An arginine on a loop of the target, a DksA/TraR C4-type zinc finger domain-containing protein, lay between a small alanine and a proline at the site addressed here. Nearby helices added further arginines and several acidic residues. The binder was a helical miniprotein of 68 residues. All structures and binding outcomes below were computed, and no affinity measurement supports them.

Target sequence: MDGTTSLNDGRLRGQDLDAPERGAHGHEASRPAAGDLTREQIEELTALLLERRRGDQAEAERLAESLGIVLSARSDATADDEHDPEGPTLSSEWSRLQALRGETSDDIRAVDAALDRIRQGTYGACARCGSPIGVDRLRARPTAELCIGCALVVDS

Starting binder sequence: MTKEEAIEILRRNLGYSYFDAKQLARYYAKEGEEAMRPLAPLSPERLREVAEALRALAEYLEKEEAAQ

Co-folded model of the target and the binder:
């Protein structure tokens, strides 16, 4: 078996005549993804993640612009630190913006990892113990990889 | 309460990043106290502090979006 499109398209349409999921039909037989999430819940959480990703990209663009302004101001300020009253302020702003850039980059990675788990069918299952993370927890924190019990163990 | 203060309260009490804090604030704006149900156990005093921060942050986010 070469993993062809027949597995889930043309030839799978012929194979789907005997699929057990069809026999337990959609009202009761929607196979939940990992973590006991329904297909509707997966779609809801996917939309949340995609919206967050768009916001993260917009934030990254704003940060790049702000860092460019700070960098230009530091370049134009040729006076030493004793003559430049904005020097310590610009250094603090640089550090703050760099920290936020790192956090934004980390969040894009977390969002993409969550979207990958959705594609793989593992989203919603705790990465440590396999138990359902819970839809309410995922609505609050859609990038969560651990159930609350395992998260408390890791964070302690 | 400023936006920065609200975010710091959520970071201190929940360990939430800026982005997780924003997501929780939006969820809180829609669901109220139900959004706080899946949080780790916190004292009632800390839960009140978190709720105040979420309310404040949600208001800032709403105004930002309305101004866009």
């Amino acid at each position: 078996m070469d993993g062809t499109t027949s597995l889930n398209d043309g030839r799978l349409r012929g194979q789907d005549l005997d699929a057990p999921e069809r026999g337990a039909h959609g009202h009761e037989a929607s196979r939940p993804a990992a973590g006991d999430l329904t297909r509707e819940q997966i779609e809801e959480l996917t939309a949340l993640l995609l919206e967050r990703r768009r916001g993260d990209q917009a934030e990254a663009e704003r940060l790049a612009e702000s860092l460019g302004i700070v960098l230009s101001a530091r370049s134009d300020a040729t006076a030493d630190d004793e003559h430049d009253p904005e020097g310590p302020t610009l250094s603090s702003e640089w550090s703050r913006l760099q920290a936020l850039r790192g956090e934004t980059s980390d969040d894009i990675r977390a969002v993409d990892a969550a979207l990958d788990r959705i594609r793989q069918g593992t989203y919603g299952a705790c990465a440590r113990c396999g138990s359902p993370i819970g839809v309410d927890r995922l609505r609050a924190r859609p990038t969560a990889e651990l159930c609350i019990g395992c998260a408390l163990v890791v964070d302690s | 309460m400023t936006k920065e203060e609200a975010i710091e309260i959520l970071r201190r009490n929940l360990g939430y990043s800026y982005f997780d804090a924003k997501q929780l604030a939006r969820y809180y704006a829609k669901e109220g106290e139900e959004a706080m149900r899946p949080l780790a156990p916190l004292s009632p005093e800390r839960l009140r502090e978190v709720a105040e921060a979420l309310r404040a942050l949600a208001e800032y986010l709403e105004k930002e979006e309305a101004a866009q």

In the starting model, the binder's second helix ran along this site. Binder D20 formed salt bridges with target R52 and R141, while binder Q23, L24 and Y27 covered the target stretch from R139 to P142. On either side, binder R11 paired with target E103 and binder R37 with target D136. Each variant was compared with the reference, meaning the best design up to that point. Substitutions always refer to the binder.

L24M was predicted to impair binding. Methionine rested against target A140, as leucine had done in the second helix, but binder Q23 lost its hydrogen bond to the target R139 backbone and binder R37 lost its salt bridge with target D136. The longer, more flexible side chain may have seated the helix differently over the alanine.

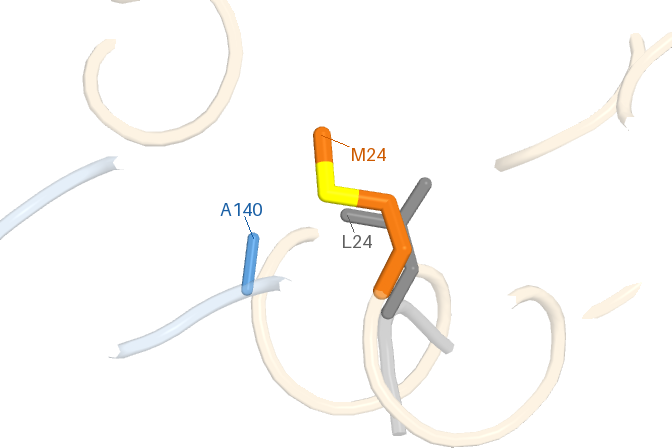
L24M beside target A140, with the old side chain in gray, the new one in orange and target residues in blue. Each close-up shows one of several predicted models, with close polar atoms joined by dashes; the text follows the consensus of the predictions, so the two can differ.

G15W/L24M was far inferior by the score. Loop residue G15 had only grazed target R141, whereas tryptophan reached target D155. M24 again met A140, and the bridge from binder R37 to D136 was again absent. Since L24M alone had cost less, the bulky tryptophan probably added a penalty in this loop.

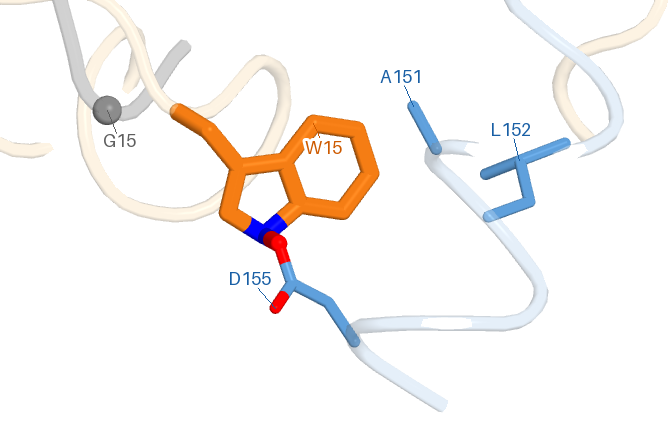
G15W with target A151, L152 and D155.

F19Y/Y27Q was predicted to impair binding severely. Both positions lay in the second helix. Tyrosine 19 gained a hydrogen bond to target T104 and kept the phenylalanine's contacts with D56, E103 and D107, but no longer reached E59. Glutamine 27 touched target A140 without covering R139, and binder Q23 shifted from target P142 to A140. The new hydrogen bond evidently did not compensate, although the loss could not be assigned to either substitution.

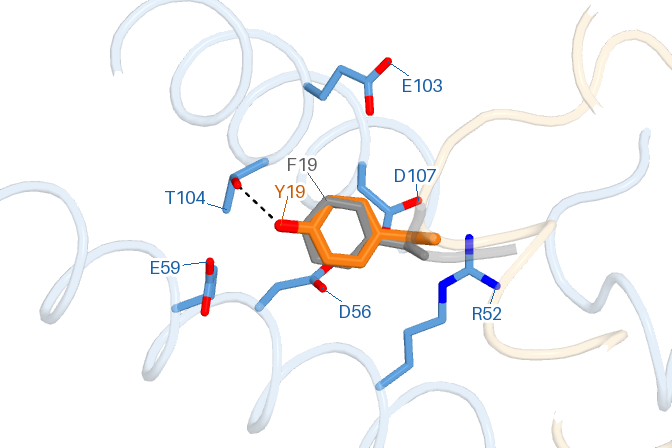
F19Y among target R52, D56, E59, E103, T104 and D107.

S17T/Q23L scored far below the reference. Loop residue S17 had lain against target E103, and Q23 had bonded to the target R139 backbone while touching P142. The variant could not be placed reliably on the target. Leucine cannot make that side-chain hydrogen bond, which was one possible cause.

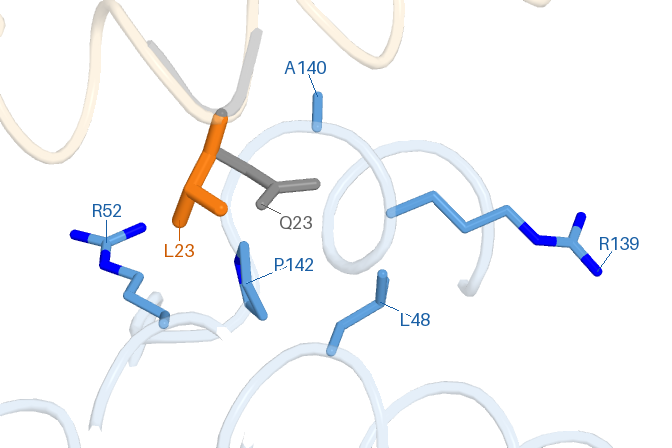
Q23L laid onto the reference pose, with target L48, R52, R139, A140 and P142.

For D20G/Y27W, the prediction was a large impairment of binding, with no dependable binding mode. Glycine removed the carboxylate that had joined target R52 and R141, and tryptophan enlarged the ring that had lain over R139 and A140. Losing the charge pairing was a plausible explanation, but it was not tested alone.

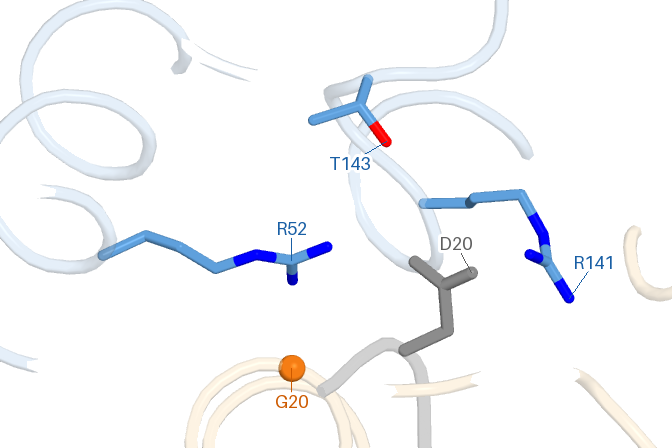
D20G with target R52, R141 and T143.

F19L/Y27D was also far inferior by the score, and its position on the target was uncertain. Leucine replaced the ring that had faced the acidic target patch of D56, E59, E103 and D107. Aspartate replaced the ring over R139 and A140, and may have been too short to cover that surface despite a charge complementary to the arginine.

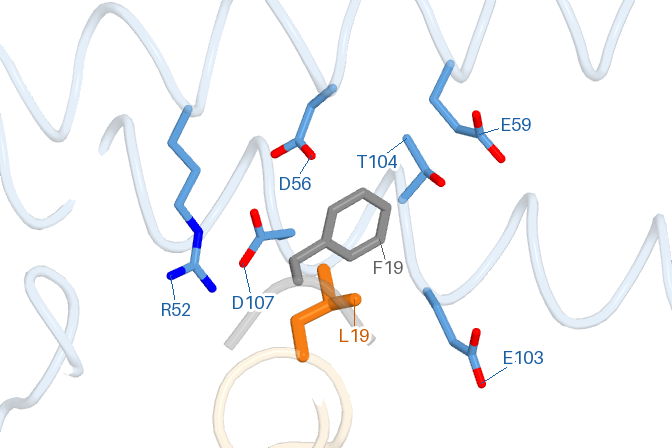
F19L with target R52, D56, E59, E103, T104 and D107.

E8R/F19G was predicted to improve binding and became the reference. Position 8, in the first helix, had no persistent target contact with either side chain. Glycine 19 gave up the phenylalanine's contacts and made a backbone hydrogen bond to target R52. Binder Y18 also settled against target E103, although binder Q23 lost its bond to R139. Removing a hydrophobic ring from an acidic patch may have allowed a closer backbone approach, but an indirect contribution from E8R could not be excluded.

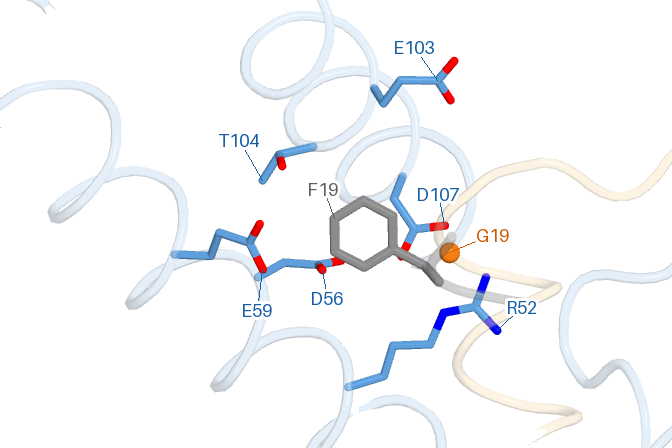
F19G with target R52, D56, E59, E103, T104 and D107.

Y16M was predicted to impair binding substantially. Methionine lay against target R141, as the loop tyrosine had. The backbones of binder L14 and G15 even gained hydrogen bonds to R141, and binder P41 reached target L152, so the contacts did not explain the loss. An aromatic ring may suit the arginine's flat, charged group better than a flexible chain does.

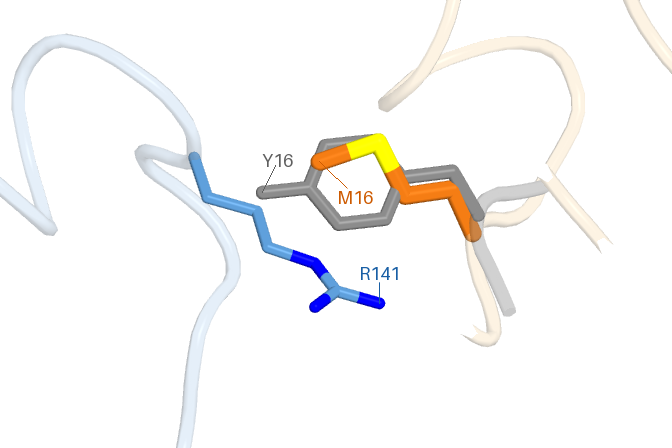
Y16M beside target R141.

With E4A/L24I, the score fell far below that of the reference and no credible complex emerged. Alanine removed a salt bridge between the binder's first helix and target R96. Isoleucine placed a branch next to the backbone where leucine had met target A140, a shape less favorable in helices. Either could have contributed.

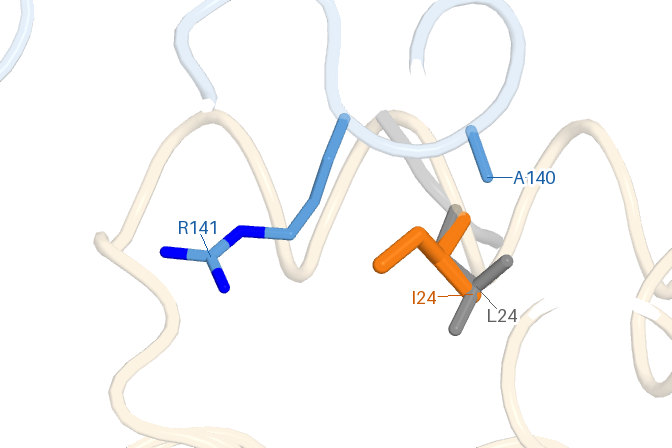
L24I with target A140 and R141.

D20E/L24R was predicted to impair binding greatly and left the placement unresolved. In the reference, D20 bridged target R52 and R141 and also hydrogen-bonded to T143. Glutamate preserved the charge but lengthened its reach. Arginine 24 replaced a nonpolar contact on A140 with a positive charge between target R139 and R141, where repulsion was likely.

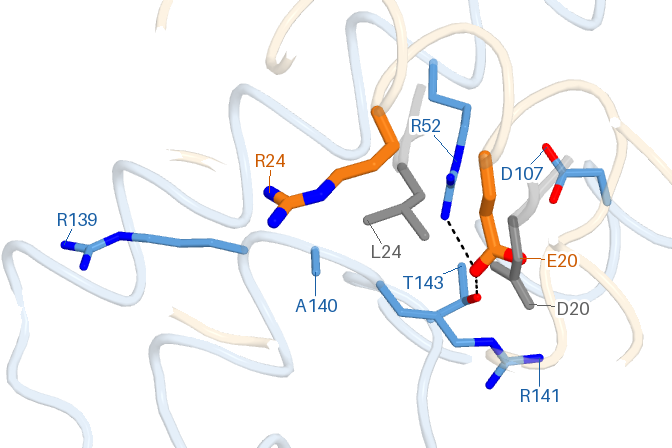
D20E/L24R with target R52, D107, R139, A140, R141 and T143.

Y16H/S17F proved far inferior by the score, again without a trustworthy pose. Histidine offered a smaller, more polar ring than the tyrosine against target R141. Phenylalanine added hydrophobic bulk where the loop serine had only brushed target D107. Their separate effects remained unknown.

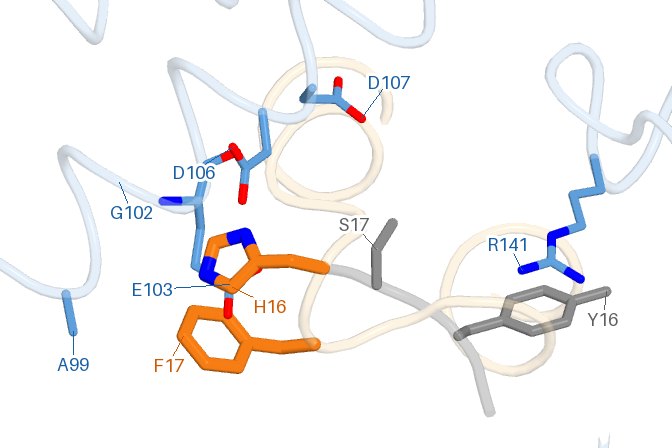
Y16H/S17F laid onto the reference pose, with target A99, G102, E103, D106, D107 and R141.

P38G was superior by the score and was carried forward with E8R/F19G. Proline had pressed against target D136 and R137, whereas glycine made only glancing contact with these residues and I148. The adjacent binder R37 now lay against D136, while binder Y18 lost its side-chain contact with E103. A more flexible loop may have let R37 settle more closely on its acidic partner.

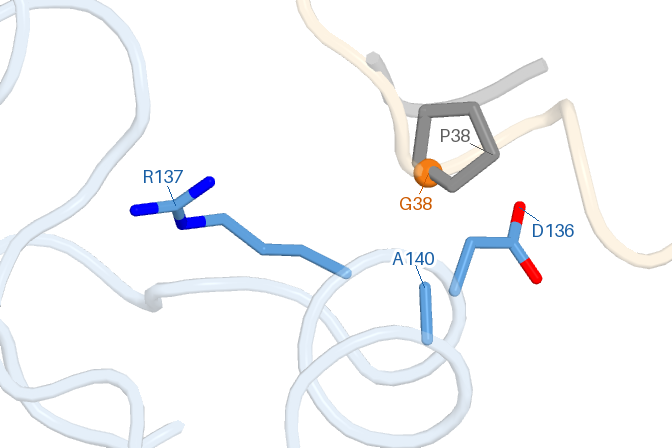
P38G with target D136, R137 and A140.

I7V/Q23H was predicted to improve binding, and both substitutions entered the reference. Position 7, in the first helix, stayed without a lasting target contact. Histidine 23 kept the glutamine's contact with target P142 and restored the hydrogen bond to the R139 backbone. A ring able both to lie on proline and to donate a hydrogen bond was the likelier source of the gain, though it was not isolated.

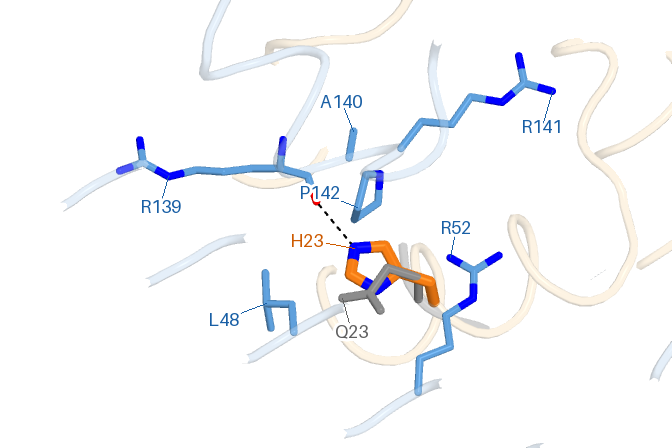
Q23H with target L48, R52, R139, A140, R141 and P142.

D20R/H23M ranked far below the new reference, and its pose could not be established. Arginine reversed the charge facing target R52 and R141, while methionine lacked the histidine's donor for the R139 backbone. Charge repulsion and the missing bond probably both mattered.

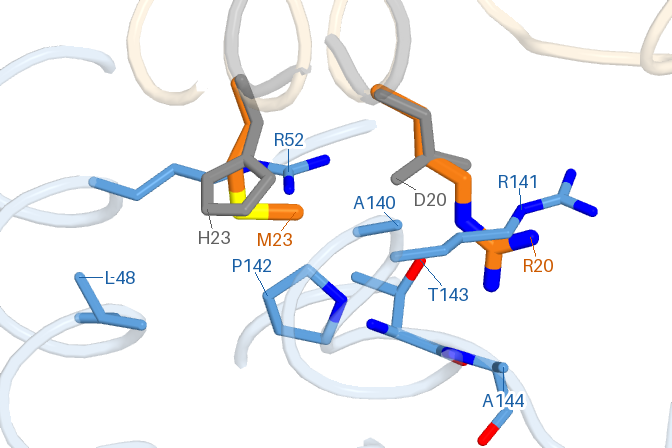
D20R/H23M laid onto the reference pose, with target L48, R52, A140, R141, P142, T143 and A144.

D20E/H23E was predicted to cause a large loss of binding. Glutamate 20 kept the salt bridge with target R141 but lost the links to R52 and T143. Glutamate 23 left R139 and P142 to lie against R52, which was no longer bonded to the binder G19 backbone. Binder Y16 gained a bond to the target A140 backbone, but binder K22 came near the like-charged target R62. Negative charge alone thus appeared insufficient at this arginine-rich site, where geometry also seemed to count.

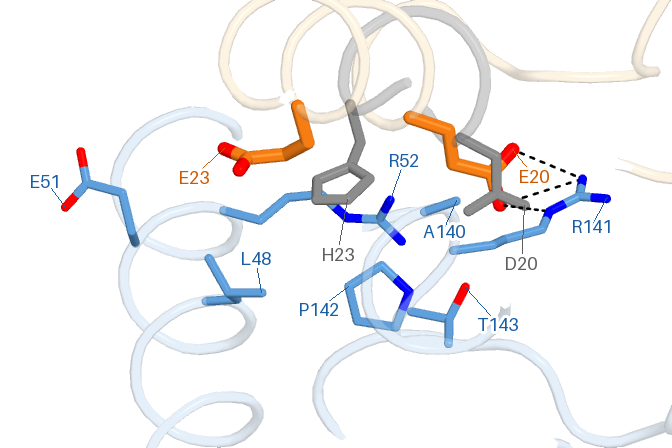
D20E/H23E with target L48, E51, R52, A140, R141, P142 and T143.

Y27R left predicted binding essentially unchanged and was not retained. Arginine still lay along target R139 and added a hydrogen bond to its backbone, but lost the tyrosine's contact with A140. These changes may have offset one another, suggesting that an aromatic ring was not essential here.

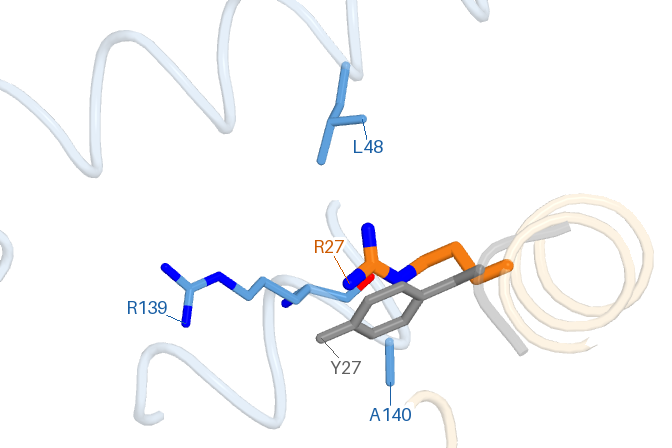
Y27R with target L48, R139 and A140.

H23W/A40L was inferior by the score. Tryptophan kept the R139 hydrogen bond and P142 contact and extended to target L48, R52 and A140. Loop position 40 only skimmed target I148 and lost its faint contact with L152. Binder L39 and P41 gained contacts, but binder L24 left A140, G15 lost a backbone bond to R141, and R37 no longer lay against D136. The added bulk may have displaced established contacts.

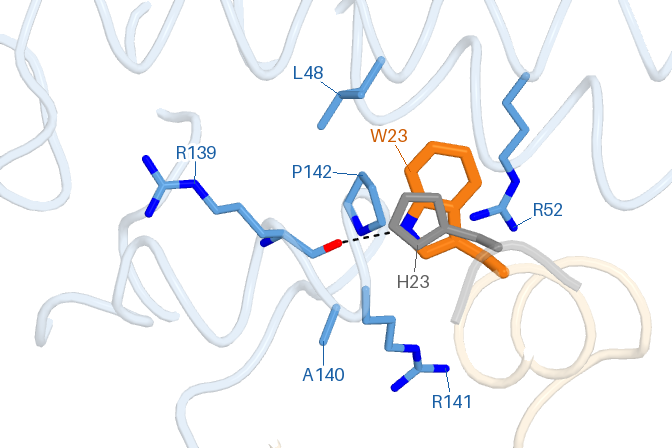
H23W with target L48, R52, R139, A140, R141 and P142.

H23Q/G38P, which restored two starting residues, was predicted to impair binding sharply. Glutamine touched target P142 without bonding to R139, and proline returned to D136 and R137. Binder G15 lost its bond to R141, and R37 its close fit against D136. Because V7 was still present, the result supported the joint value of H23 and G38.

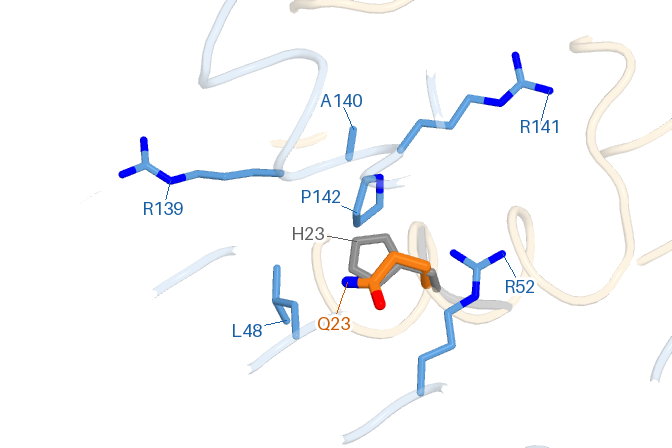
H23Q with target L48, R52, R139, A140, R141 and P142.

The best design overall carried I7V/E8R/F19G/Q23H/P38G. It was far superior to the start by the score, and its interface was predicted with confidence.

Final binder sequence: MTKEEAVRILRRNLGYSYGDAKHLARYYAKEGEEAMRGLAPLSPERLREVAEALRALAEYLEKEEAAQ

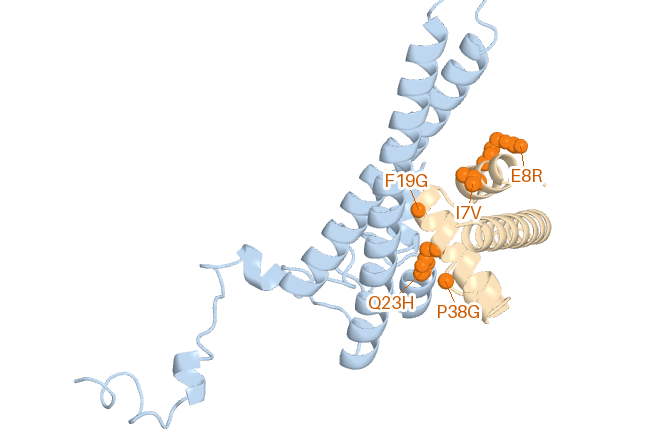
The final complex, with the target in pale blue, the binder in pale orange and side chains that differ from the start as orange spheres.

The predictions favored a binder centered on D20, whose short acidic side chain joined target R52, R141 and T143. Around it, they favored tyrosine at binder position 16 against R141, histidine at 23 against the R139 backbone and P142, and leucine at 24 on A140. Tyrosine and arginine served about equally at 27. Glycines suited positions 15 and 19, where the backbone bonded to target arginines, and position 38, beside R37. Binder R11 and R37 supplied flanking salt bridges to target E103 and D136. The predictions disfavored methionine at 16 or 24 and, on evidence from paired substitutions only, any tested replacement of D20 or extra bulk at 15, 17, 23 or 40. Added contacts were no guarantee of better predicted binding, particularly when existing ones were displaced.